# A minibinder for an Actinomycetota ferredoxin

The target is a non-heme iron oxygenase ferredoxin subunit from Actinomycetota.

Target sequence: MSFVRACSLADLKQDRPLGVHIGDVRVALVRSGDAIYAIHDECSHAKILLSVGDFDPEGPDGPTLECYGHGSRFDLQTGRPLELPATAPVPIYATAIEGDDVLVDLDNPIQES

Starting binder sequence: QRRRRFTLVFAFRSKRGSRVVIRVNGLTRRQLLAAIRRARELRAEGAVDAVARYLRELKRKLQ

Computed backbone of the complex, before any changes:
């Protein structure tokens, strides 16, 4: 089974990033409108958690999380950095809802190339 | 075995830059896994619009 429980839907507040551990994997989750985004919680440039950074739902390029340490913004729909110093994408994951739980597919990260 | 039902939430940017969010309710486990497998195949082919079209058709079929 590739989909695992990440958190309750009630714990995932609108526009507030939530960092979770699923086994050894750190995942940042963001609920915004009808969407739920899941992205690896470590910035590709530095070992800083994206979930503690700023979420921007209204950027011209769509929703982003900003790396707290270096200011690079990551596109939540693709995992790609939008500006330096980060140059490599981070994995994003498919999400699902079962009852009141948010699930993520950790074994099949989505790669944007 | 319980009848587990899943809602797939799929959000991405289309080739034209538009934000696309597709929710597919009422999926069985097998349907969920098949949808992910097909979406991955279409993405690997570079066919982002086909991912959206596939998921929308799946949603319509489950109505």
């Amino acid at each position: 089974m590739s989909f695992v429980r990440a958190c309750s839907l009630a714990d995932l507040k609108q526009d507030r990033p939530l960092g979770v551990h699923i086994g050894d994997v750190r995942v940042a989750l963001v609920r915004s409108g009808d969407a739920i985004y899941a992205i690896h919680d470590e910035c590709s440039h530095a070992k800083i958690l994206l979930s503690v950074g700023d979420f921007d739902p209204e950027g011209p390029d769509g929703p982003t999380l900003e790396c707290y340490g270096h200011g690079s913004r990551f596109d939540l729909q693709t995992g790609r950095p939008l500006e330096l110093p980060a140059t490599a994408p981070v994995p994003i994951y498919a999400t699902a809802i079962e009852g009141d739980d948010v699930l993520v597919d950790l074994d099949n990260p989505i790669q944007e190339s | 075995q319980r009848r587990r039902r899943f809602t797939l939430v799929f959000a991405f940017r289309s080739k034209r830059g538009s934000r696309v969010v597709i929710r597919v309710n009422g999926l069985t486990r097998r349907q969920l896994l098949a949808a992910i497998r097909r979406a991955r195949e279409l993405r690997a082919e570079g066919a982002v619009d086909a991912v959206a079209r596939y998921l929308r058709e799946l949603k319509r079929k489950l109505q």

All structures and outcomes here come from computation, and no affinity has been measured.

## The binder's two strands

The first variant combines A11F and R23Y. A11, on the binder's first strand, touches target Y37. R23, on the second, lies against target D34 and hydrogen-bonds to its backbone. Compared with the starting design, the pair is predicted to impair binding, and no reliable complex emerges. Either ring could crowd its site, and tyrosine may miss arginine's hydrogen bond.

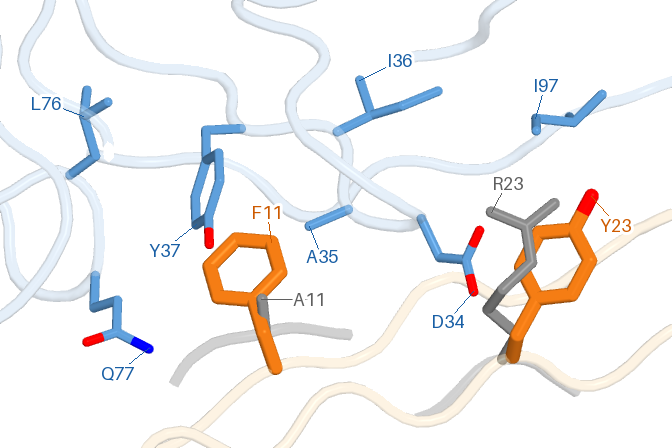
A11F and R23Y near target D34, A35 and Y37, with old side chains in gray, new ones in orange and target residues in blue. These views use one predicted model apiece and draw its polar contacts as dashes; the discussion ignores those that don't recur across predictions.

Next come R4N and R13H. Binder loop residue R4 forms a salt bridge with target E98, while first-strand R13 forms one with target D75 and hydrogen-bonds to D61 and Q77. This variant is computed to be unfavorable, and its placement is uncertain. Shorter, mostly neutral side chains probably serve these acidic patches poorly.

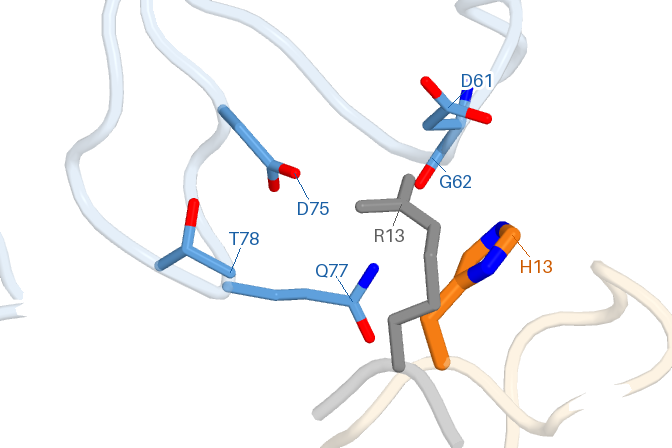
R13H beside target D61, D75 and Q77.

V21I lengthens a second-strand side chain that rests against target D34 and A35. Predicted binding is essentially unchanged. Isoleucine meets the same residues, so its extra carbon seems to add little, and valine stays.

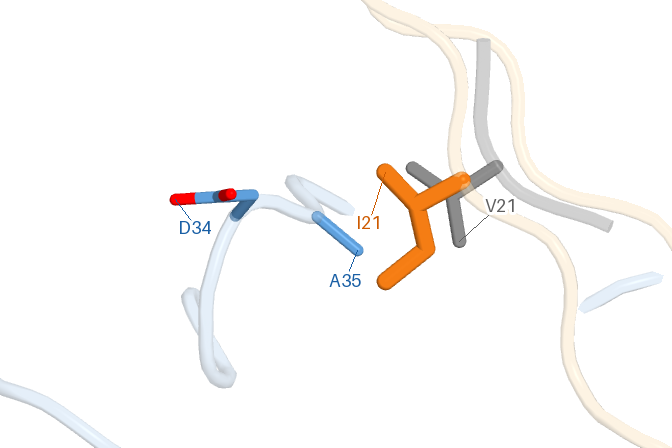
V21I beside target D34 and A35.

T7S alters a first-strand residue whose backbone hydrogen-bonds to that of target I97. The variant is predicted to bind more weakly, with no dependable binding geometry. Serine could make the same backbone bond, but threonine's branched side chain may hold the strand shape better.

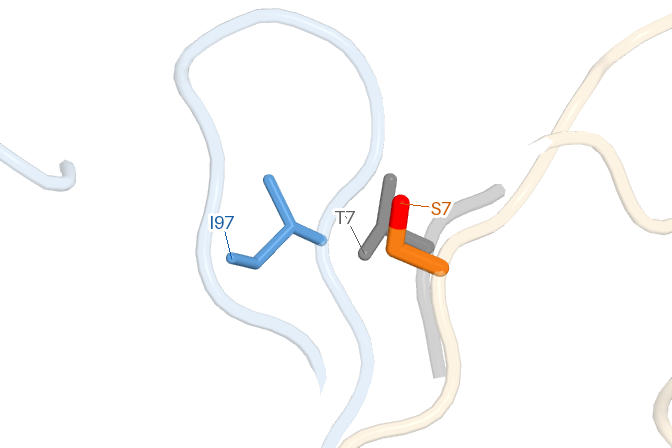
T7S beside target I97.

V21K puts a positive charge in place of the valine touching target D34 and A35. The swap is computed to be unfavorable, leaving the binder without a convincing position. Since valine and isoleucine both work, a branched hydrophobic residue may matter more here than a charge partner for D34.

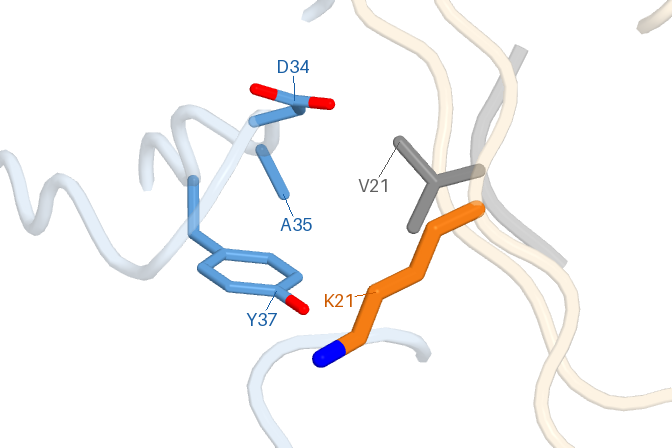
V21K near target D34, A35 and Y37.

F6L replaces the first-strand ring that lies against target E98 and L103. Binding is predicted to weaken, and the complex cannot be modelled with confidence. Leucine keeps the hydrophobicity, which suggests that the ring's broad, flat surface matters.

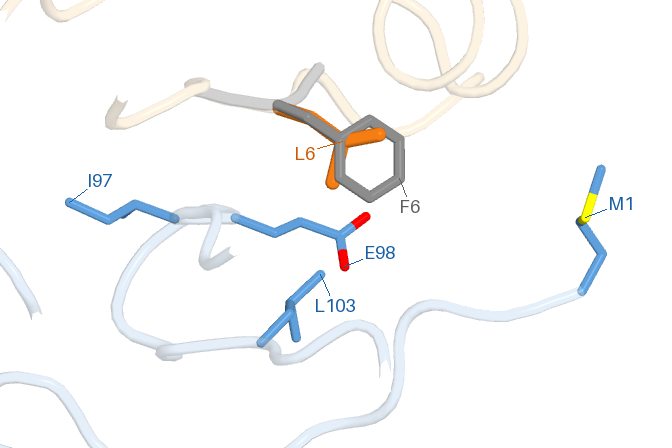
F6L near target E98 and L103.

F6T and A11L together change the binder residues touching target E98 and L103, and target Y37, respectively. The combination is predicted to impair binding and yields no trustworthy arrangement. Losing the ring may be enough, though leucine could also crowd position 11.

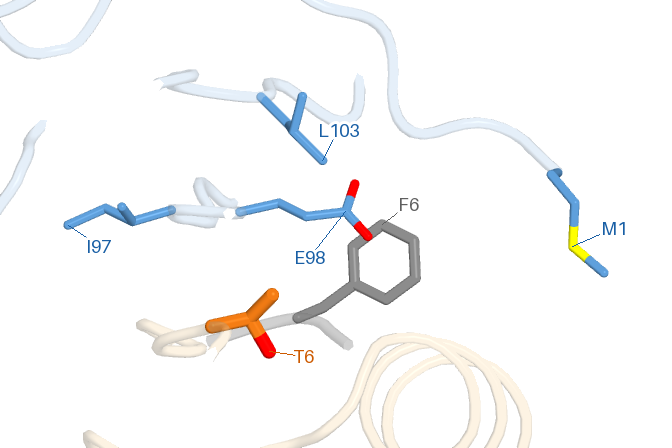
F6T near target E98 and L103.

R13H returns, now with R29K. R13 engages target D61, D75 and Q77, and R29, on the binder's first helix, touches target M1. This pair is predicted to bind more weakly, with no clear docking position. Loss of the D75 salt bridge could explain both R13H variants, but neither tests that swap alone.

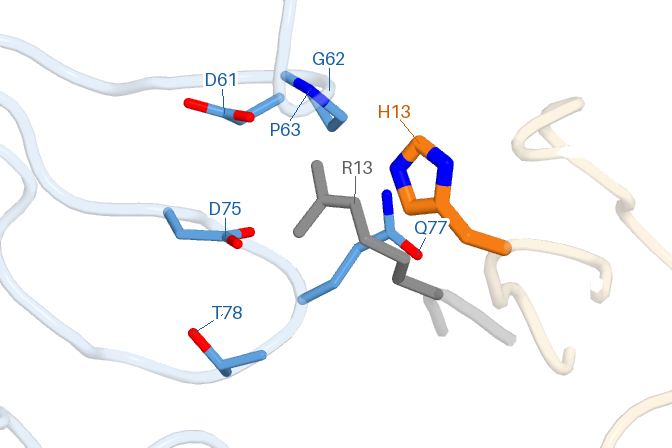
R13H among target D61, P63, D75 and Q77.

## The helix and the first strand

L32I and R40L both sit on the binder's first helix, where L32 contacts target F3 and A96 and R40 only grazes target N108. The result is computed to be unfavorable, and the binder's placement is unresolved. Isoleucine branches closer to the backbone and may suit the helix less, while R40L removes a charge. Their effects cannot be separated.

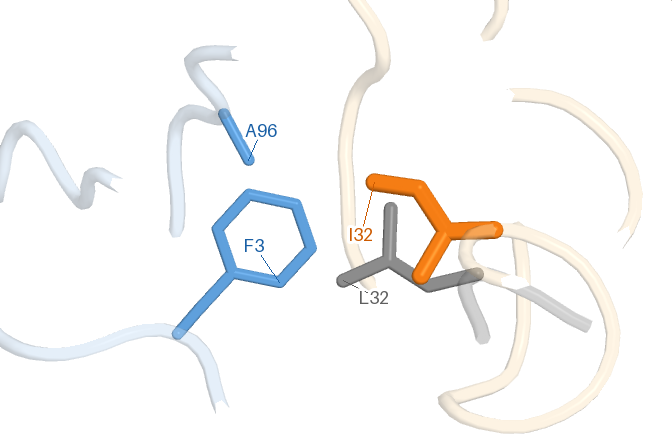
L32I beside target F3 and A96.

V9I is paired with N25P. First-strand V9 touches target A35 and I97, while second-strand N25 has no lasting target contact. The pair is predicted to improve binding and becomes the best design so far. I9 keeps valine's partners, adds target I36 and forms a backbone hydrogen bond with target T95. Binder R40 also gains a hydrogen bond to the target's N108 backbone. Fuller hydrophobic packing may seat the strand better, although P25, still without steady contact, could contribute through the fold.

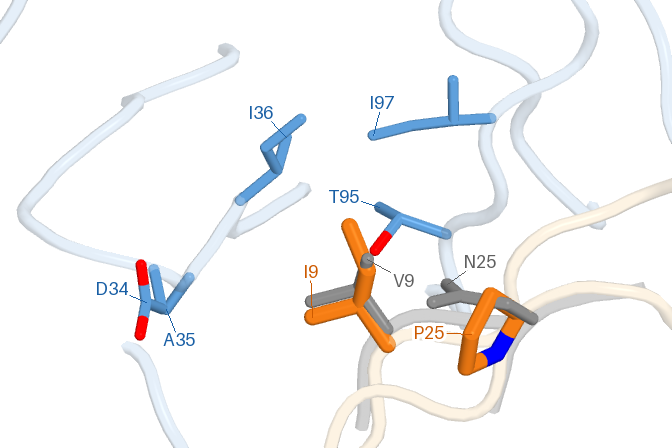
V9I and N25P, with target A35, I36, T95 and I97.

On that background, F6Y adds a hydroxyl to the ring against target E98 and L103. This variant is predicted to bind more tightly and is carried forward. Y6 keeps both partners, binder I36 gains contact with target A94, and binder R4 loses its E98 salt bridge. The contacts offer no clear explanation, though a ring with a polar tip may suit this partly charged surface.

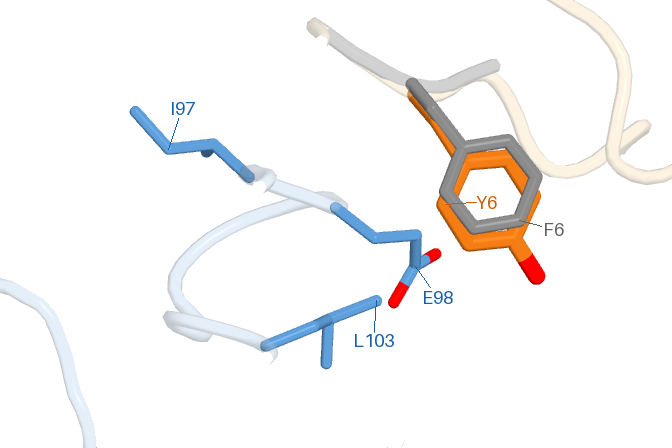
F6Y beside target E98 and L103.

## The target's loops and strand edge

R19F changes a second-strand arginine that, in the best design so far, hydrogen-bonds to the backbones of target P57 and G59 and touches G62, P63 and Q77. The swap is predicted to impair binding. F19 keeps the latter contacts and adds target D61, but loses the hydrogen bonds. A bulky ring with no polar group may fit this loop poorly.

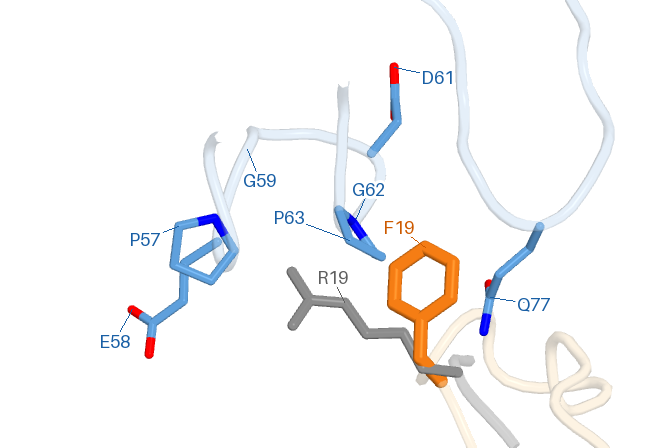
R19F among target P57, G59, D61, P63 and Q77.

L33Q and R40H alter the binder's helix. L33 touches target F3, and R40 now forms a salt bridge with target D105 and a hydrogen bond with N108. Together they are computed to be unfavorable. Q33 turns to target M1, hydrogen-bonding to its backbone, and H40 touches target I110. These contacts apparently do not repay the lost F3 packing and arginine interactions.

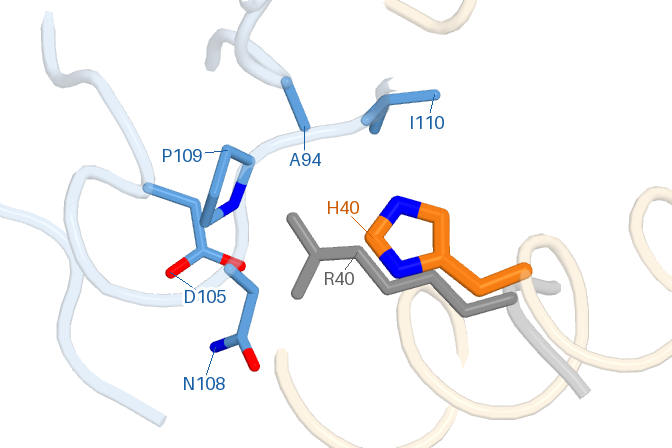
R40H near target D105, N108 and I110.

A11N makes the small binder residue beside target Y37 polar. It is predicted to improve binding and is kept. N11 still touches Y37 and adds a hydrogen bond to the backbone of target I36, while binder R13 gains packing with target Q77. A compact amide can probably satisfy the target's strand edge in a way that alanine, phenylalanine and leucine cannot.

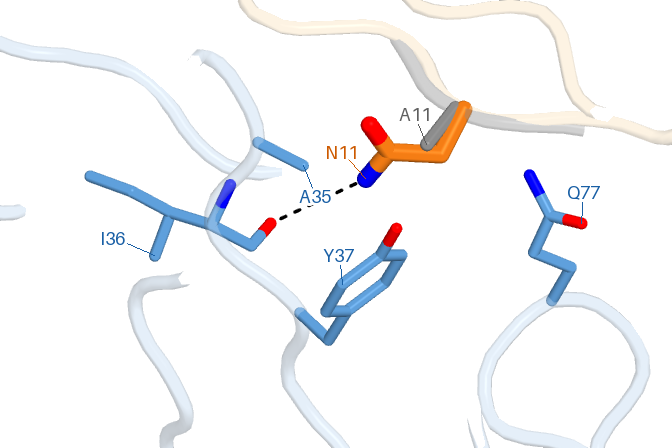
A11N beside target I36, Y37 and Q77.

R19P and I36A both shrink binder side chains. R19 currently hydrogen-bonds to the target's P57 backbone and touches P63 and Q77, while helix residue I36 contacts target F3 and A94. The variant is predicted to bind much more tightly and becomes the best design so far. P19 retains only P63 and A36 only F3, and binder R40 loses its bond to the N108 backbone. However, binder L8 now reaches target F3, and binder F10 reaches target A94 and I110. Less bulk may let the first strand settle closer, though neither swap can be credited alone.

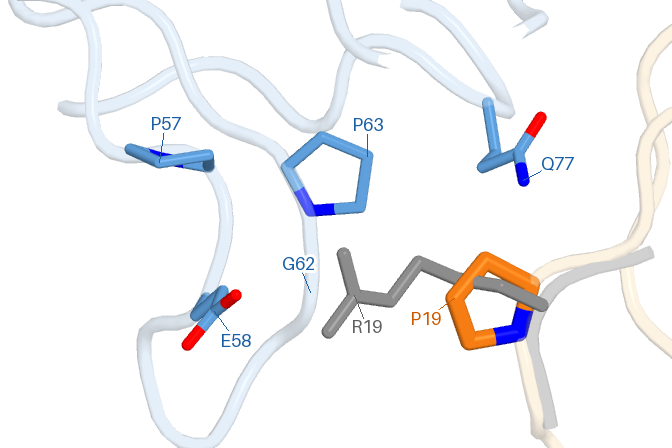
R19P near target P57, P63 and Q77.

## The surface around target A94, I97 and F3

I9R and F10Y change neighbors on the binder's first strand. I9 touches target I36 and I97 and pairs with the T95 backbone, while F10 contacts target A94 and I110. The pair is predicted to impair binding. Those contacts persist, and R9 even hydrogen-bonds to the target's D34 backbone, but binder R23 loses its own bond there. Placing polar groups in hydrophobic surroundings may cost more than it returns.

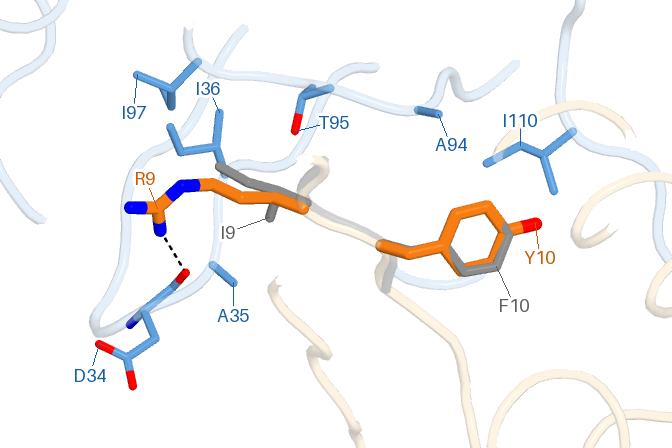
I9R and F10Y near target D34, I36, A94, I97 and I110.

Y6L and F12S remove two rings from that strand. Y6 touches target E98 and L103, and the F12 backbone hydrogen-bonds to target Q77. This variant is predicted to bind more weakly. L6 loses L103, and S12 hardly reaches Q77. Binder R13 trades its D61 hydrogen bond for a salt bridge with target E112, binder R29 bonds to the target's F3 backbone, and binder R4 leaves E98. The result fits the earlier preference for a ring at position 6, although F12S may share responsibility.

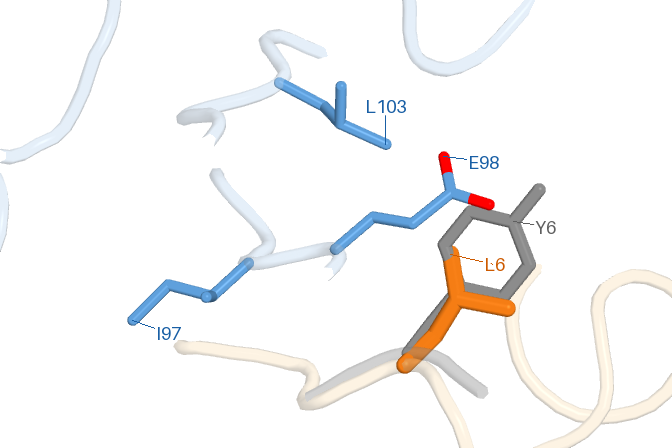
Y6L beside target E98 and L103.

L32E puts an acid in place of the binder helix leucine touching target F3 and A96. The swap is computed to be unfavorable. E32 keeps F3 but loses A96, probably because a carboxylate is a poor match for this nonpolar patch.

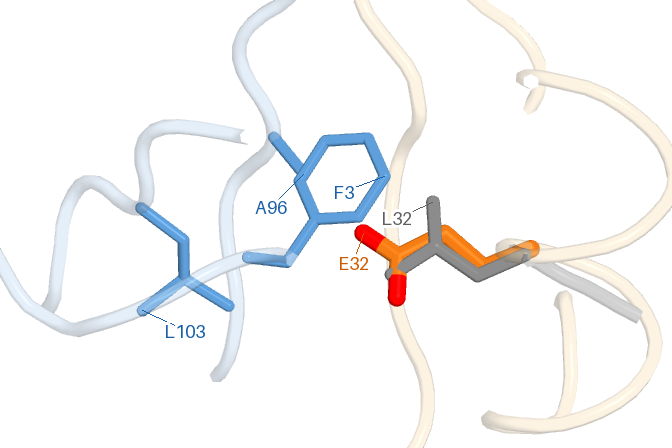
L32E near target F3, A96 and L103.

## The interface as a whole

The best design overall carries F6Y, V9I, A11N, R19P, N25P and I36A. It is predicted to bind much more tightly than the starting design, with a confidently modelled interface.

Final binder sequence: QRRRRYTLIFNFRSKRGSPVVIRVPGLTRRQLLAAARRARELRAEGAVDAVARYLRELKRKLQ

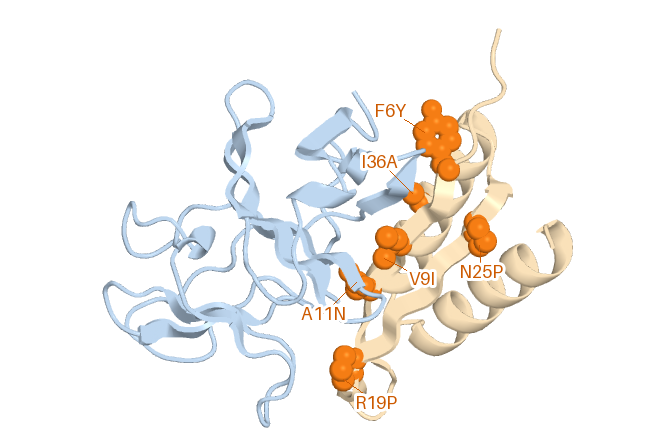
The whole final complex, with the target in pale blue, the binder in pale orange and side chains that differ from the start as orange spheres.

The predictions favor a binder strand paired with the backbone of target T95 and I97 through I9 and T7. Along it, they favor an aromatic ring, preferably tyrosine, at position 6 against target E98 and L103. Positions 9 and 10 suit hydrophobic side chains, facing target I36 and I97, and A94 and I110, respectively. Asparagine at 11 supplies a hydrogen bond to the target's I36 backbone.

Around this strand, the favored binder has valine or isoleucine at 21 and leucines at 32 and 33 covering target F3. Its arginines at 13 and 40 pair with target D75 and D105, though neither was changed alone. Compact residues at 19 and 36 are favored as a pair.

The predictions argue against serine at binder position 7, loss of the ring at 6, phenylalanine at 19, lysine at 21 and glutamate at 32. More tentatively, they disfavor large hydrophobic residues at 11 and added polarity at 9, 10 and 33.